The target is a DUF3558 domain-containing protein from a Betaproteobacteria bacterium.

Target sequence: MRKITTMAAAALAAWMSAGAAAQDAFDACEIFTQADAQKVLGANVDPEPVNPKVKRPKVIPTCTWWSSKDGKPVSASANFRFAKTEADAQRAFEEEKLKFQTKPMLLGGSSAFWSAKQGAMQLLKGRTWLVVAVGGAKPNERDAEASRKLTEILARKL

Starting minibinder: MLKVIAYFIGDEIVAVILITPDGKIKKAPWEYDEDDDNYVNIEYEGKTYRILKKDLESGDEVEI

All structures and effects described here come from computation, with nothing measured by experiment.

The first candidate makes the edits Y7M and E34S in the starting binder. Y7, on the first strand, hydrogen-bonds to the backbone of the target's P73 and packs against S75, G136 and A137, while the backbone of loop residue E34 bonds to target R56. The pair is predicted to diminish binding. M7 keeps only S75 and A137, and S34 has no lasting contact. Methionine probably covers this patch less well than a ring, though either edit could be responsible.

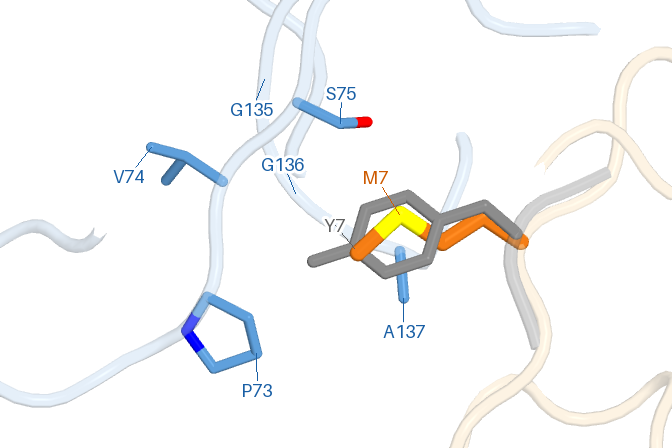
Y7M beside target P73, S75, G136 and A137, with the old side chain gray, the new one orange and target residues blue. In every panel, a dashed line is a polar contact in that particular model; a bond that most other predictions lack is treated as absent in the text.

Returning to the starting design, the next candidate combines W30R, E31Q, D37F and S58N. W30, on the fourth strand, rests on the target's P52, and the others only graze target residues: E31 at K53 and K55, D37 at R56, S58 at K138. The result is a predicted loss. R30 retains P52 and bonds to the target's I60 backbone, and F37 meets P57. However, binder I25 leaves target W66 and binder D33 releases R56, which may outweigh the additions.

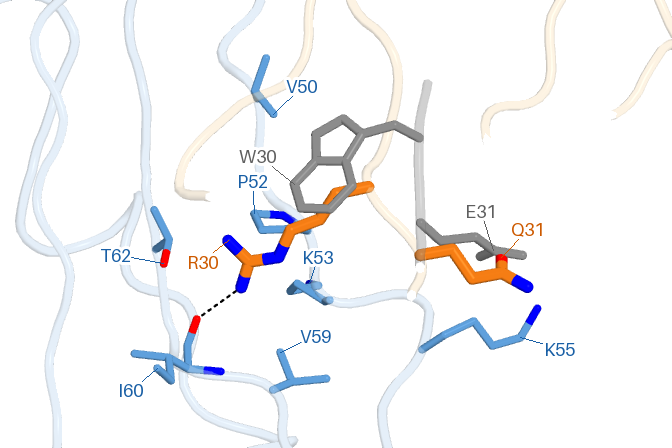
W30R and E31Q near target P52, K53, K55 and I60.

A6P, Y7H, E12P and E34A come next. A6 brushes the target's A137, Y7 covers the P73–A137 patch, E12 lies against I60, and E34 bonds to R56. The predicted loss is large, and no reliable complex emerges. Proline lacks a backbone NH, so placing it in both the first and second strands plausibly disrupts the binder's sheet.

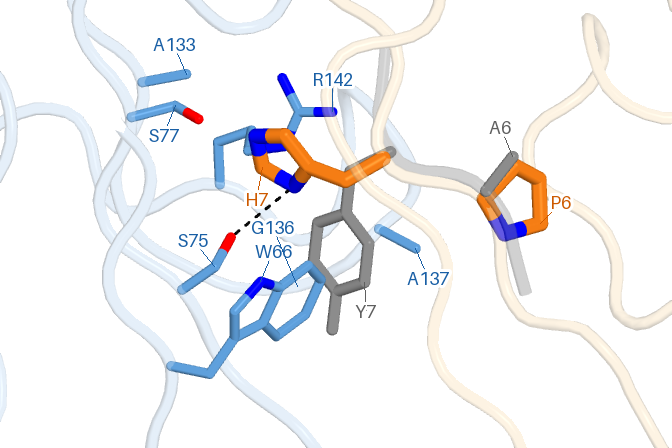
Y7H and A6P with target W66, S75, G136 and A137.

Another candidate carries I17N, I25P, E31D and E34T. Both isoleucines pack against the target's W66 and P73, E31 skims K53 and K55, and E34 bonds to R56. Together the edits are predicted to diminish binding. N17 keeps only W66, P25 keeps only P73, and T34 loses its bond. D31 gains hydrogen bonds to the target backbone at K53 and V54, apparently too little to offset the thinner hydrophobic cover.

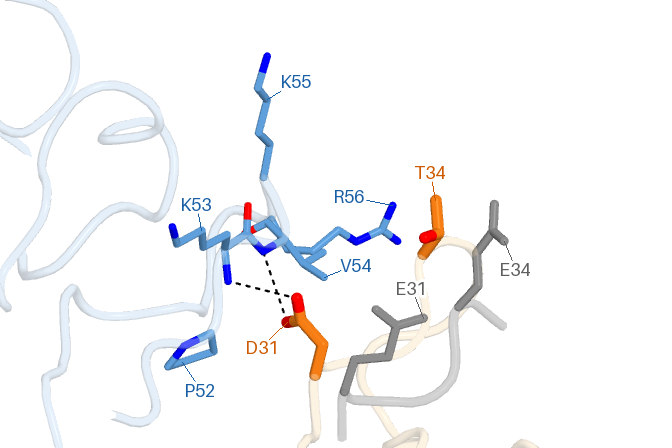
E31D and E34T along target P52, K53, V54 and R56.

The starting design next receives A6Q, E12R, V14I and E34A. A6 lies at the edge of target A137, E12 meets I60, and E34 bonds to R56. V14, on the second strand, packs on the target's T62 and S77 and bonds through its backbone to T64. A large predicted loss follows. R12 sits close to the target's R81, where like charges would repel, and I14 loses T62. Both may contribute, as may the R56 bond missing from A34.

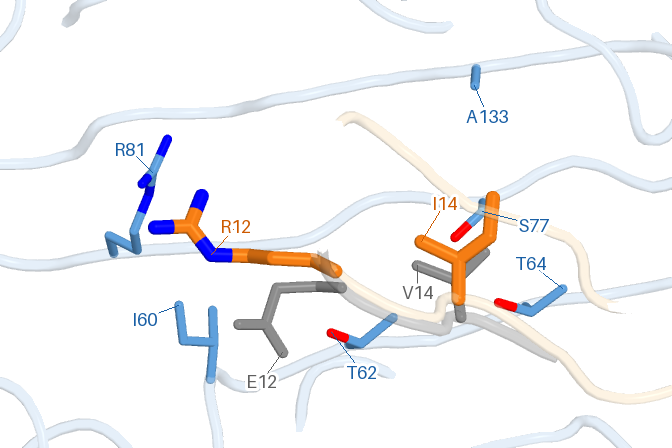
V14I and E12R among target I60, T62, T64, S77 and R81.

V14N and D36Y replace the valine that sits on the target's T62, T64 and S77 and a loop aspartate that scarcely reaches R56. This candidate is predicted to diminish binding sharply, and it yields no dependable placement on the target. Asparagine is more polar and less suited to a strand than valine, making V14N the likelier cause, although it is not tested alone.

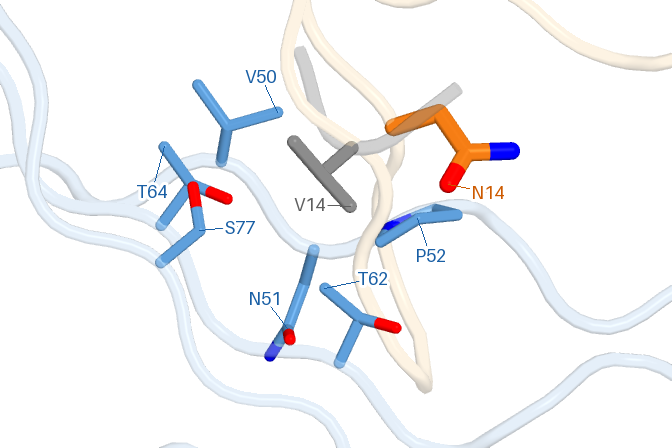
V14N, laid onto the earlier design's pose, near target T62, T64 and S77.

The following candidate pairs I5S with K27N. I5 is in marginal contact with the target's P73 and A137. K27, in a loop, forms a salt bridge and a hydrogen bond with target E48 and lies along V50 and W66. The outcome is a predicted loss. S5 drops out of contact, and N27 bonds to W66 but gives up E48. A neutral amide cannot replace lysine's charge pairing, which may explain part of the decline.

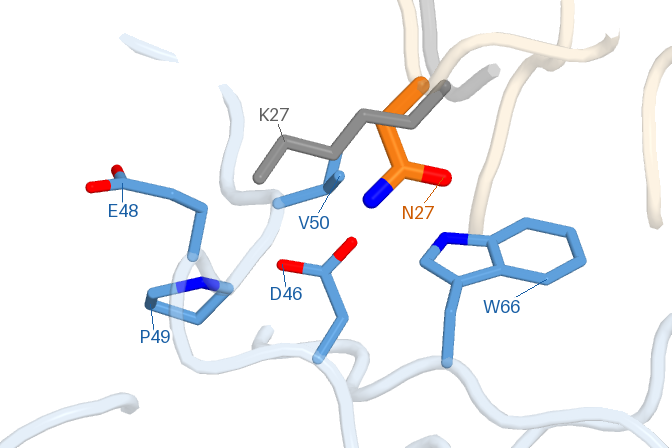
K27N with target D46, E48, V50 and W66.

Y7E, A15E, K27M and D36E are tried together. Y7 covers the target's P73–A137 patch, A15 sits against T64, K27 pairs with E48, and D36 brushes R56. The candidate shows a large predicted loss, with no credible bound pose. The glutamates at 7 and 15 bring charge to closely packed, uncharged sites, where shedding water is probably costly, and methionine cannot form a salt bridge.

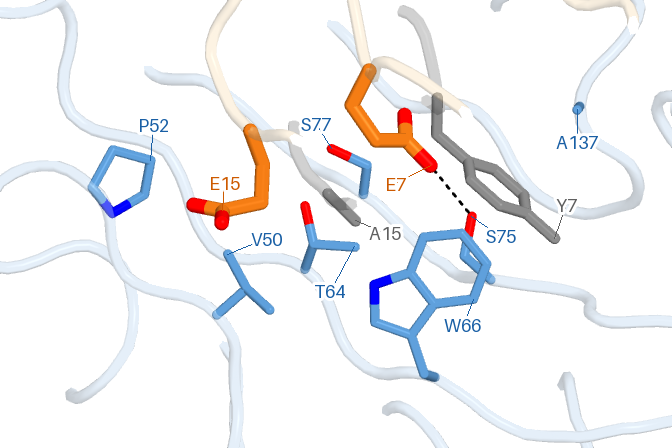
Y7E and A15E near target T64, W66, S75 and A137.

Y7F and D60R remove the tyrosine hydroxyl beside the target's P73 and reverse the charge of a loop residue paired with target K138. These edits are predicted to boost binding, and both carry forward in the best design so far. F7 packs across target P73, V74, S75, G136 and A137, while R60 makes no steady contact. Binder I9 also reaches target S77 and N79. The ring may seat better without its hydroxyl, though the edits' effects cannot be separated.

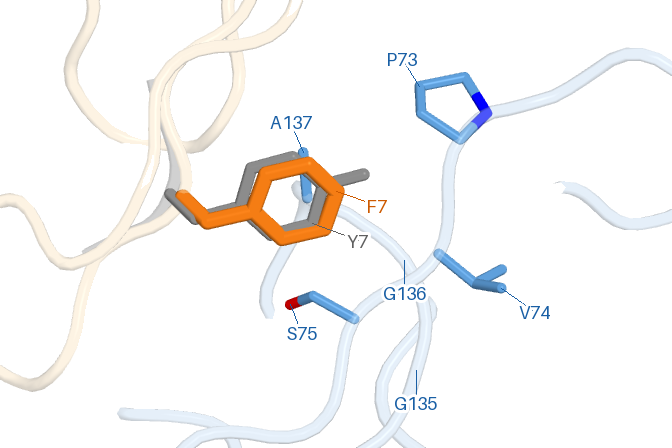
Y7F against target P73, V74, S75, G136 and A137.

On this new background, P29Q and E31Q alter a loop proline with no stable target contact and a glutamate that grazes target K53. The pair is predicted to diminish binding greatly. Q29 brushes target P49 and N51 and Q31 meets V54, but binder I9 loses target S77 and N79, and binder A15 loses V50. The contacts explain little of so large an effect; perhaps the proline holds the loop in shape.

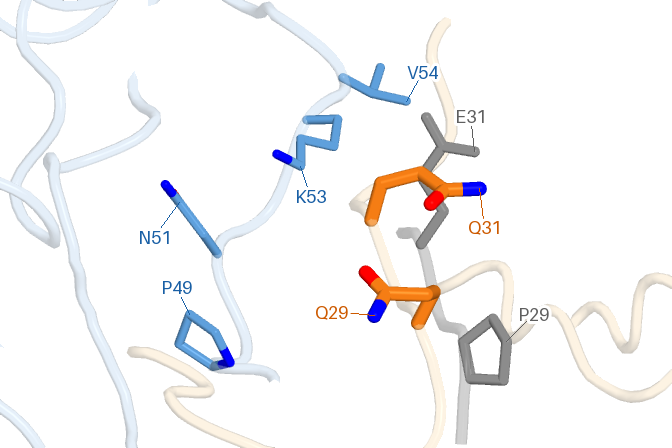
E31Q and P29Q near target P49, N51, K53 and V54.

The next candidate brings A6T, F7Y, I17V and K26S. F7 spans the target's P73–A137 patch and I17 packs on W66 and P73, while A6 and K26 lightly touch A137 and W66, respectively. The predicted loss is large. Y7 regains its bond to P73, but the shorter V17 no longer reaches that proline, and S26 loses contact. Hydrophobic packing here may be worth more than the restored bond.

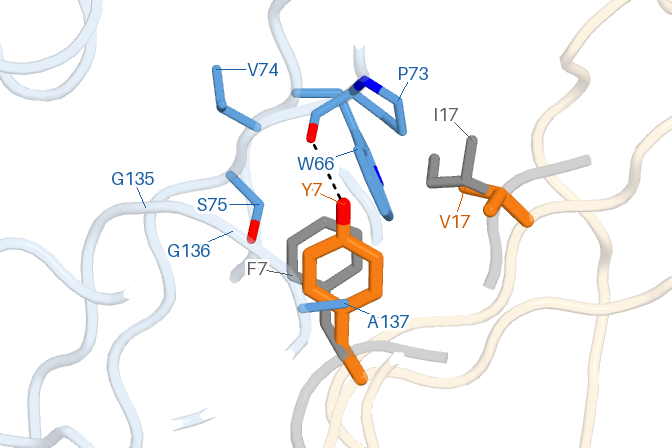
F7Y and I17V with target W66, P73, S75 and A137.

F7S, F8Y, I9V and E34H mostly concern the first strand. F7 covers the target's P73–A137 patch, F8 bonds through its backbone to R142, and I9 packs on S77, N79 and V131. E34 now forms a salt bridge with target K55. This set gives a large predicted loss, and the binder shifts position. S7 bonds to R142 but packs only on A137, V9 meets A120 and V131, and H34 loses the bridge. Y8 preserves its backbone bond, so the smaller side chains on either side seem likelier culprits.

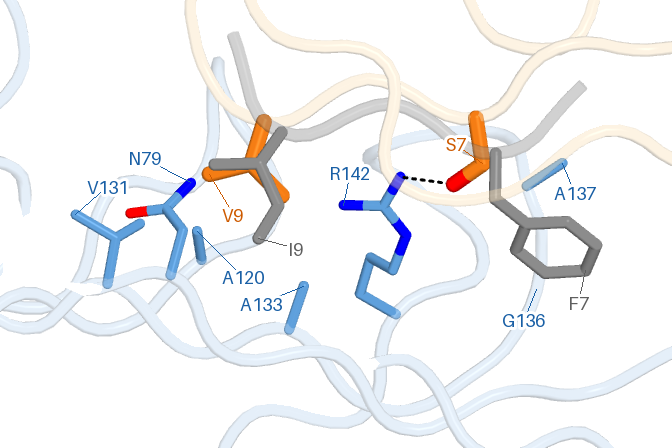
F7S and I9V near target N79, A120, V131, A137 and R142.

G10Y, E12F, E34F and G59S follow. G10 just reaches the target's Q118, E12 grazes I60, G59 skims A137 and K138, and E34 pairs with K55. The edits are predicted to diminish binding substantially. Y10 nevertheless bonds to target E96 and Q122, and F12 packs on V54 and I60, while F34 loses the salt bridge. The added contacts do not account for the outcome, but replacing loop glycines could strain the backbone.

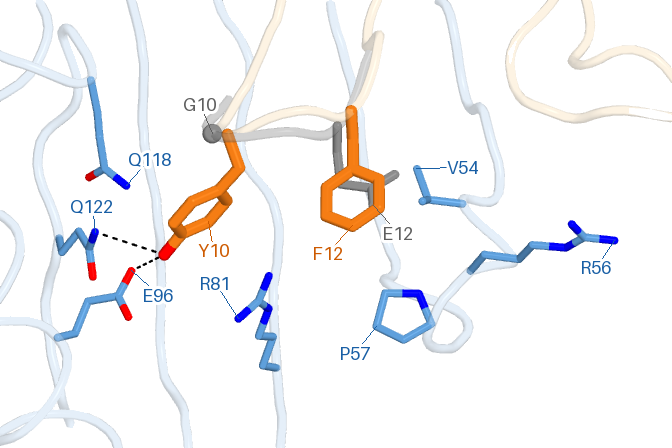
G10Y and E12F with target V54, E96, Q118 and Q122.

Another candidate introduces F7W, V16I, D33E and V62F. F7 lies across the target's P73, V74, S75, G136 and A137, and the other residues have no persistent target contact. The result is a predicted gain, and all four edits pass into the best design so far. In a shifted pose, W7 packs on target W66, P73, G136 and A137 and hydrogen-bonds to S75 and the backbone of G135 and G136. I16 and E33 make only glancing contacts, and F62 none. Tryptophan, a broad ring with an NH donor, is the likeliest contributor, though it is not isolated.

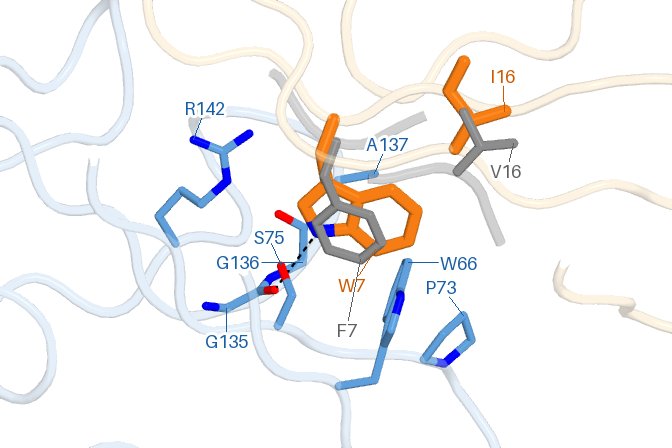
F7W and V16I among target W66, P73, S75, G135, G136 and A137.

From that design, W7H and E31Q change the tryptophan spanning target W66 to A137 and a glutamate that now packs on target P52 and V54 and bonds to the K53 and V54 backbone. A large predicted loss results. H7 keeps S75, G136 and A137 but misses W66 and P73, and Q31 only brushes V54. Binder D37 also loses its salt bridge to target R56. Histidine seems too small to fill the site, and the amide may accept backbone bonds less well than a carboxylate.

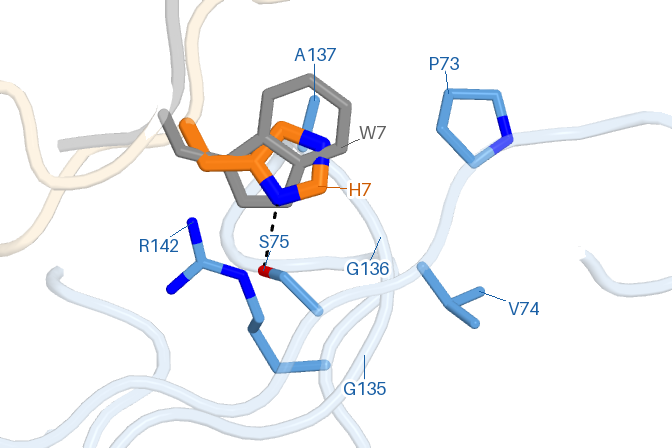
W7H beside target P73, S75, G135, G136 and A137.

W7A, F8W, V14H and I16E affect the first two strands. W7 fills the target's W66–A137 patch, F8 bonds to R142, V14 sits on T62, T64 and S77, and I16 grazes W66. The candidate is predicted to diminish binding severely, and no trustworthy complex is obtained. Removing the large ring while putting a bulkier, polar residue at 14 probably undermines both strands' contacts.

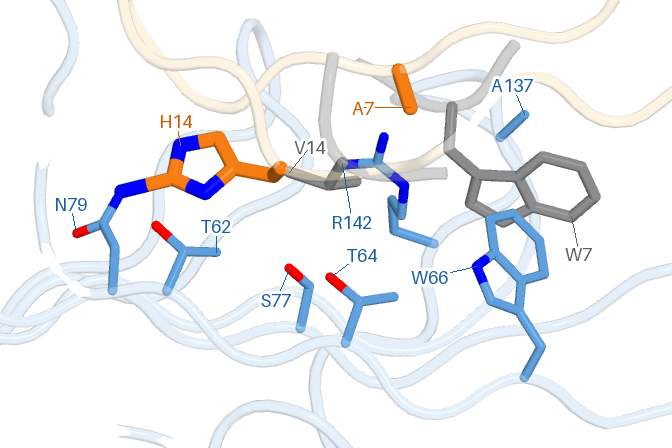
W7A and V14H near target T62, T64, W66, S77 and A137.

W7H is next paired with A15S, changing two residues that both pack against the target's W66. Here the predicted loss is large. H7 retains only A137, and S15 merely skims target V50, T64 and W66. The result fits a need for hydrophobic cover around W66, although histidine is again accompanied by another edit.

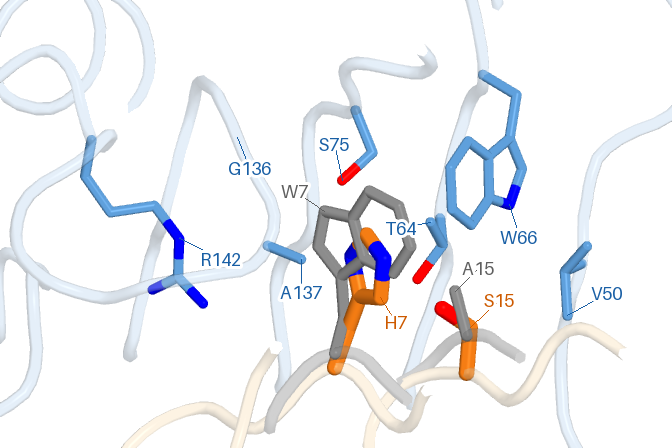
W7H and A15S with target V50, T64, W66, S75 and A137.

A further candidate combines I9L, E12D, E31T and D36E. I9 packs on the target's S77, V131 and A133, E12 pairs with R56 and touches I60, E31 holds the P52–V54 loop, and D36 brushes P57. The outcome is a predicted loss. L9 adds target A78 and N79, and D12 switches its salt bridge to R81. T31 and E36 make no lasting contact, and binder D37 stops packing on target R56 and P57. A looser grip on this loop probably outweighs leucine's extra packing.

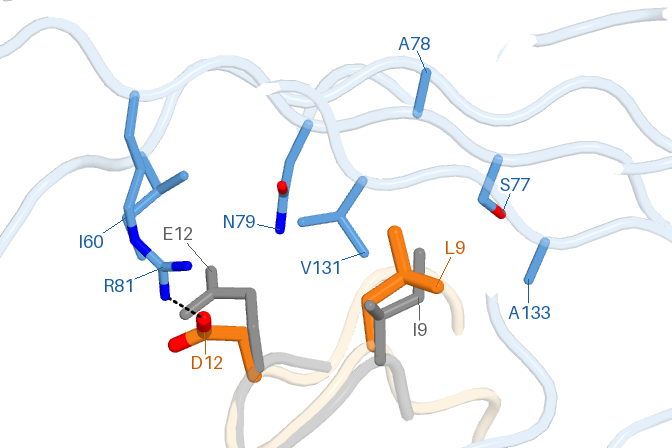
I9L and E12D near target I60, S77, N79, R81 and V131.

The best design overall carries W7, I16, E33, R60 and F62. Its modelled interface is confident, and it represents a large predicted gain over the start.

Final sequence: MLKVIAWFIGDEIVAIILITPDGKIKKAPWEYEEDDDNYVNIEYEGKTYRILKKDLESGREFEI

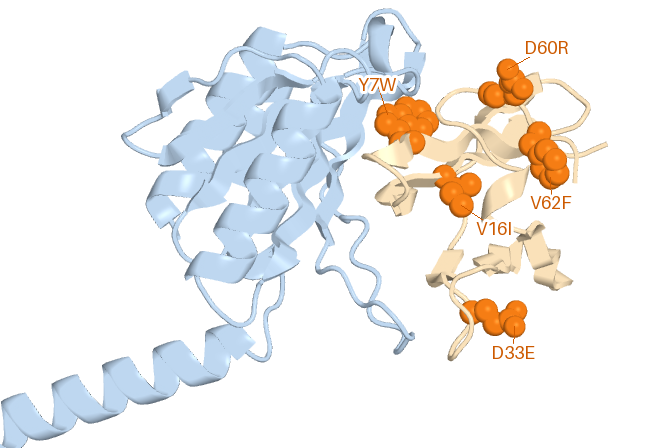
The whole final complex, with the target pale blue, the binder pale orange and side chains that differ from the start as orange spheres.

The predictions favor a large aromatic residue at binder position 7, ideally tryptophan, which packs between the target's W66, P73 and A137 and bonds to S75 and the G135–G136 backbone. They favor hydrophobic strand residues around it: I9 on target V131 and A133, V14 on T62 and S77, and A15, I17 and I25 over W66 and P73. The backbones of binder F8 and V14 supply bonds to target R142 and T64.

Toward the edges, the predictions favor complementary charge, with binder K27 near target D46 or E48 and acidic residues at 12 and 37 near R56. Binder W30 covers target P52, and a carboxylate at 31 bonds to the K53–V54 backbone. Since edits always come in groups, these individual preferences remain inferences. The changes to avoid are small or charged residues at 7, polar ones at 14, 15 and 17, positive charge beside target R81, prolines within strands, and new contacts that come at the expense of the binder's loop glycines or P29.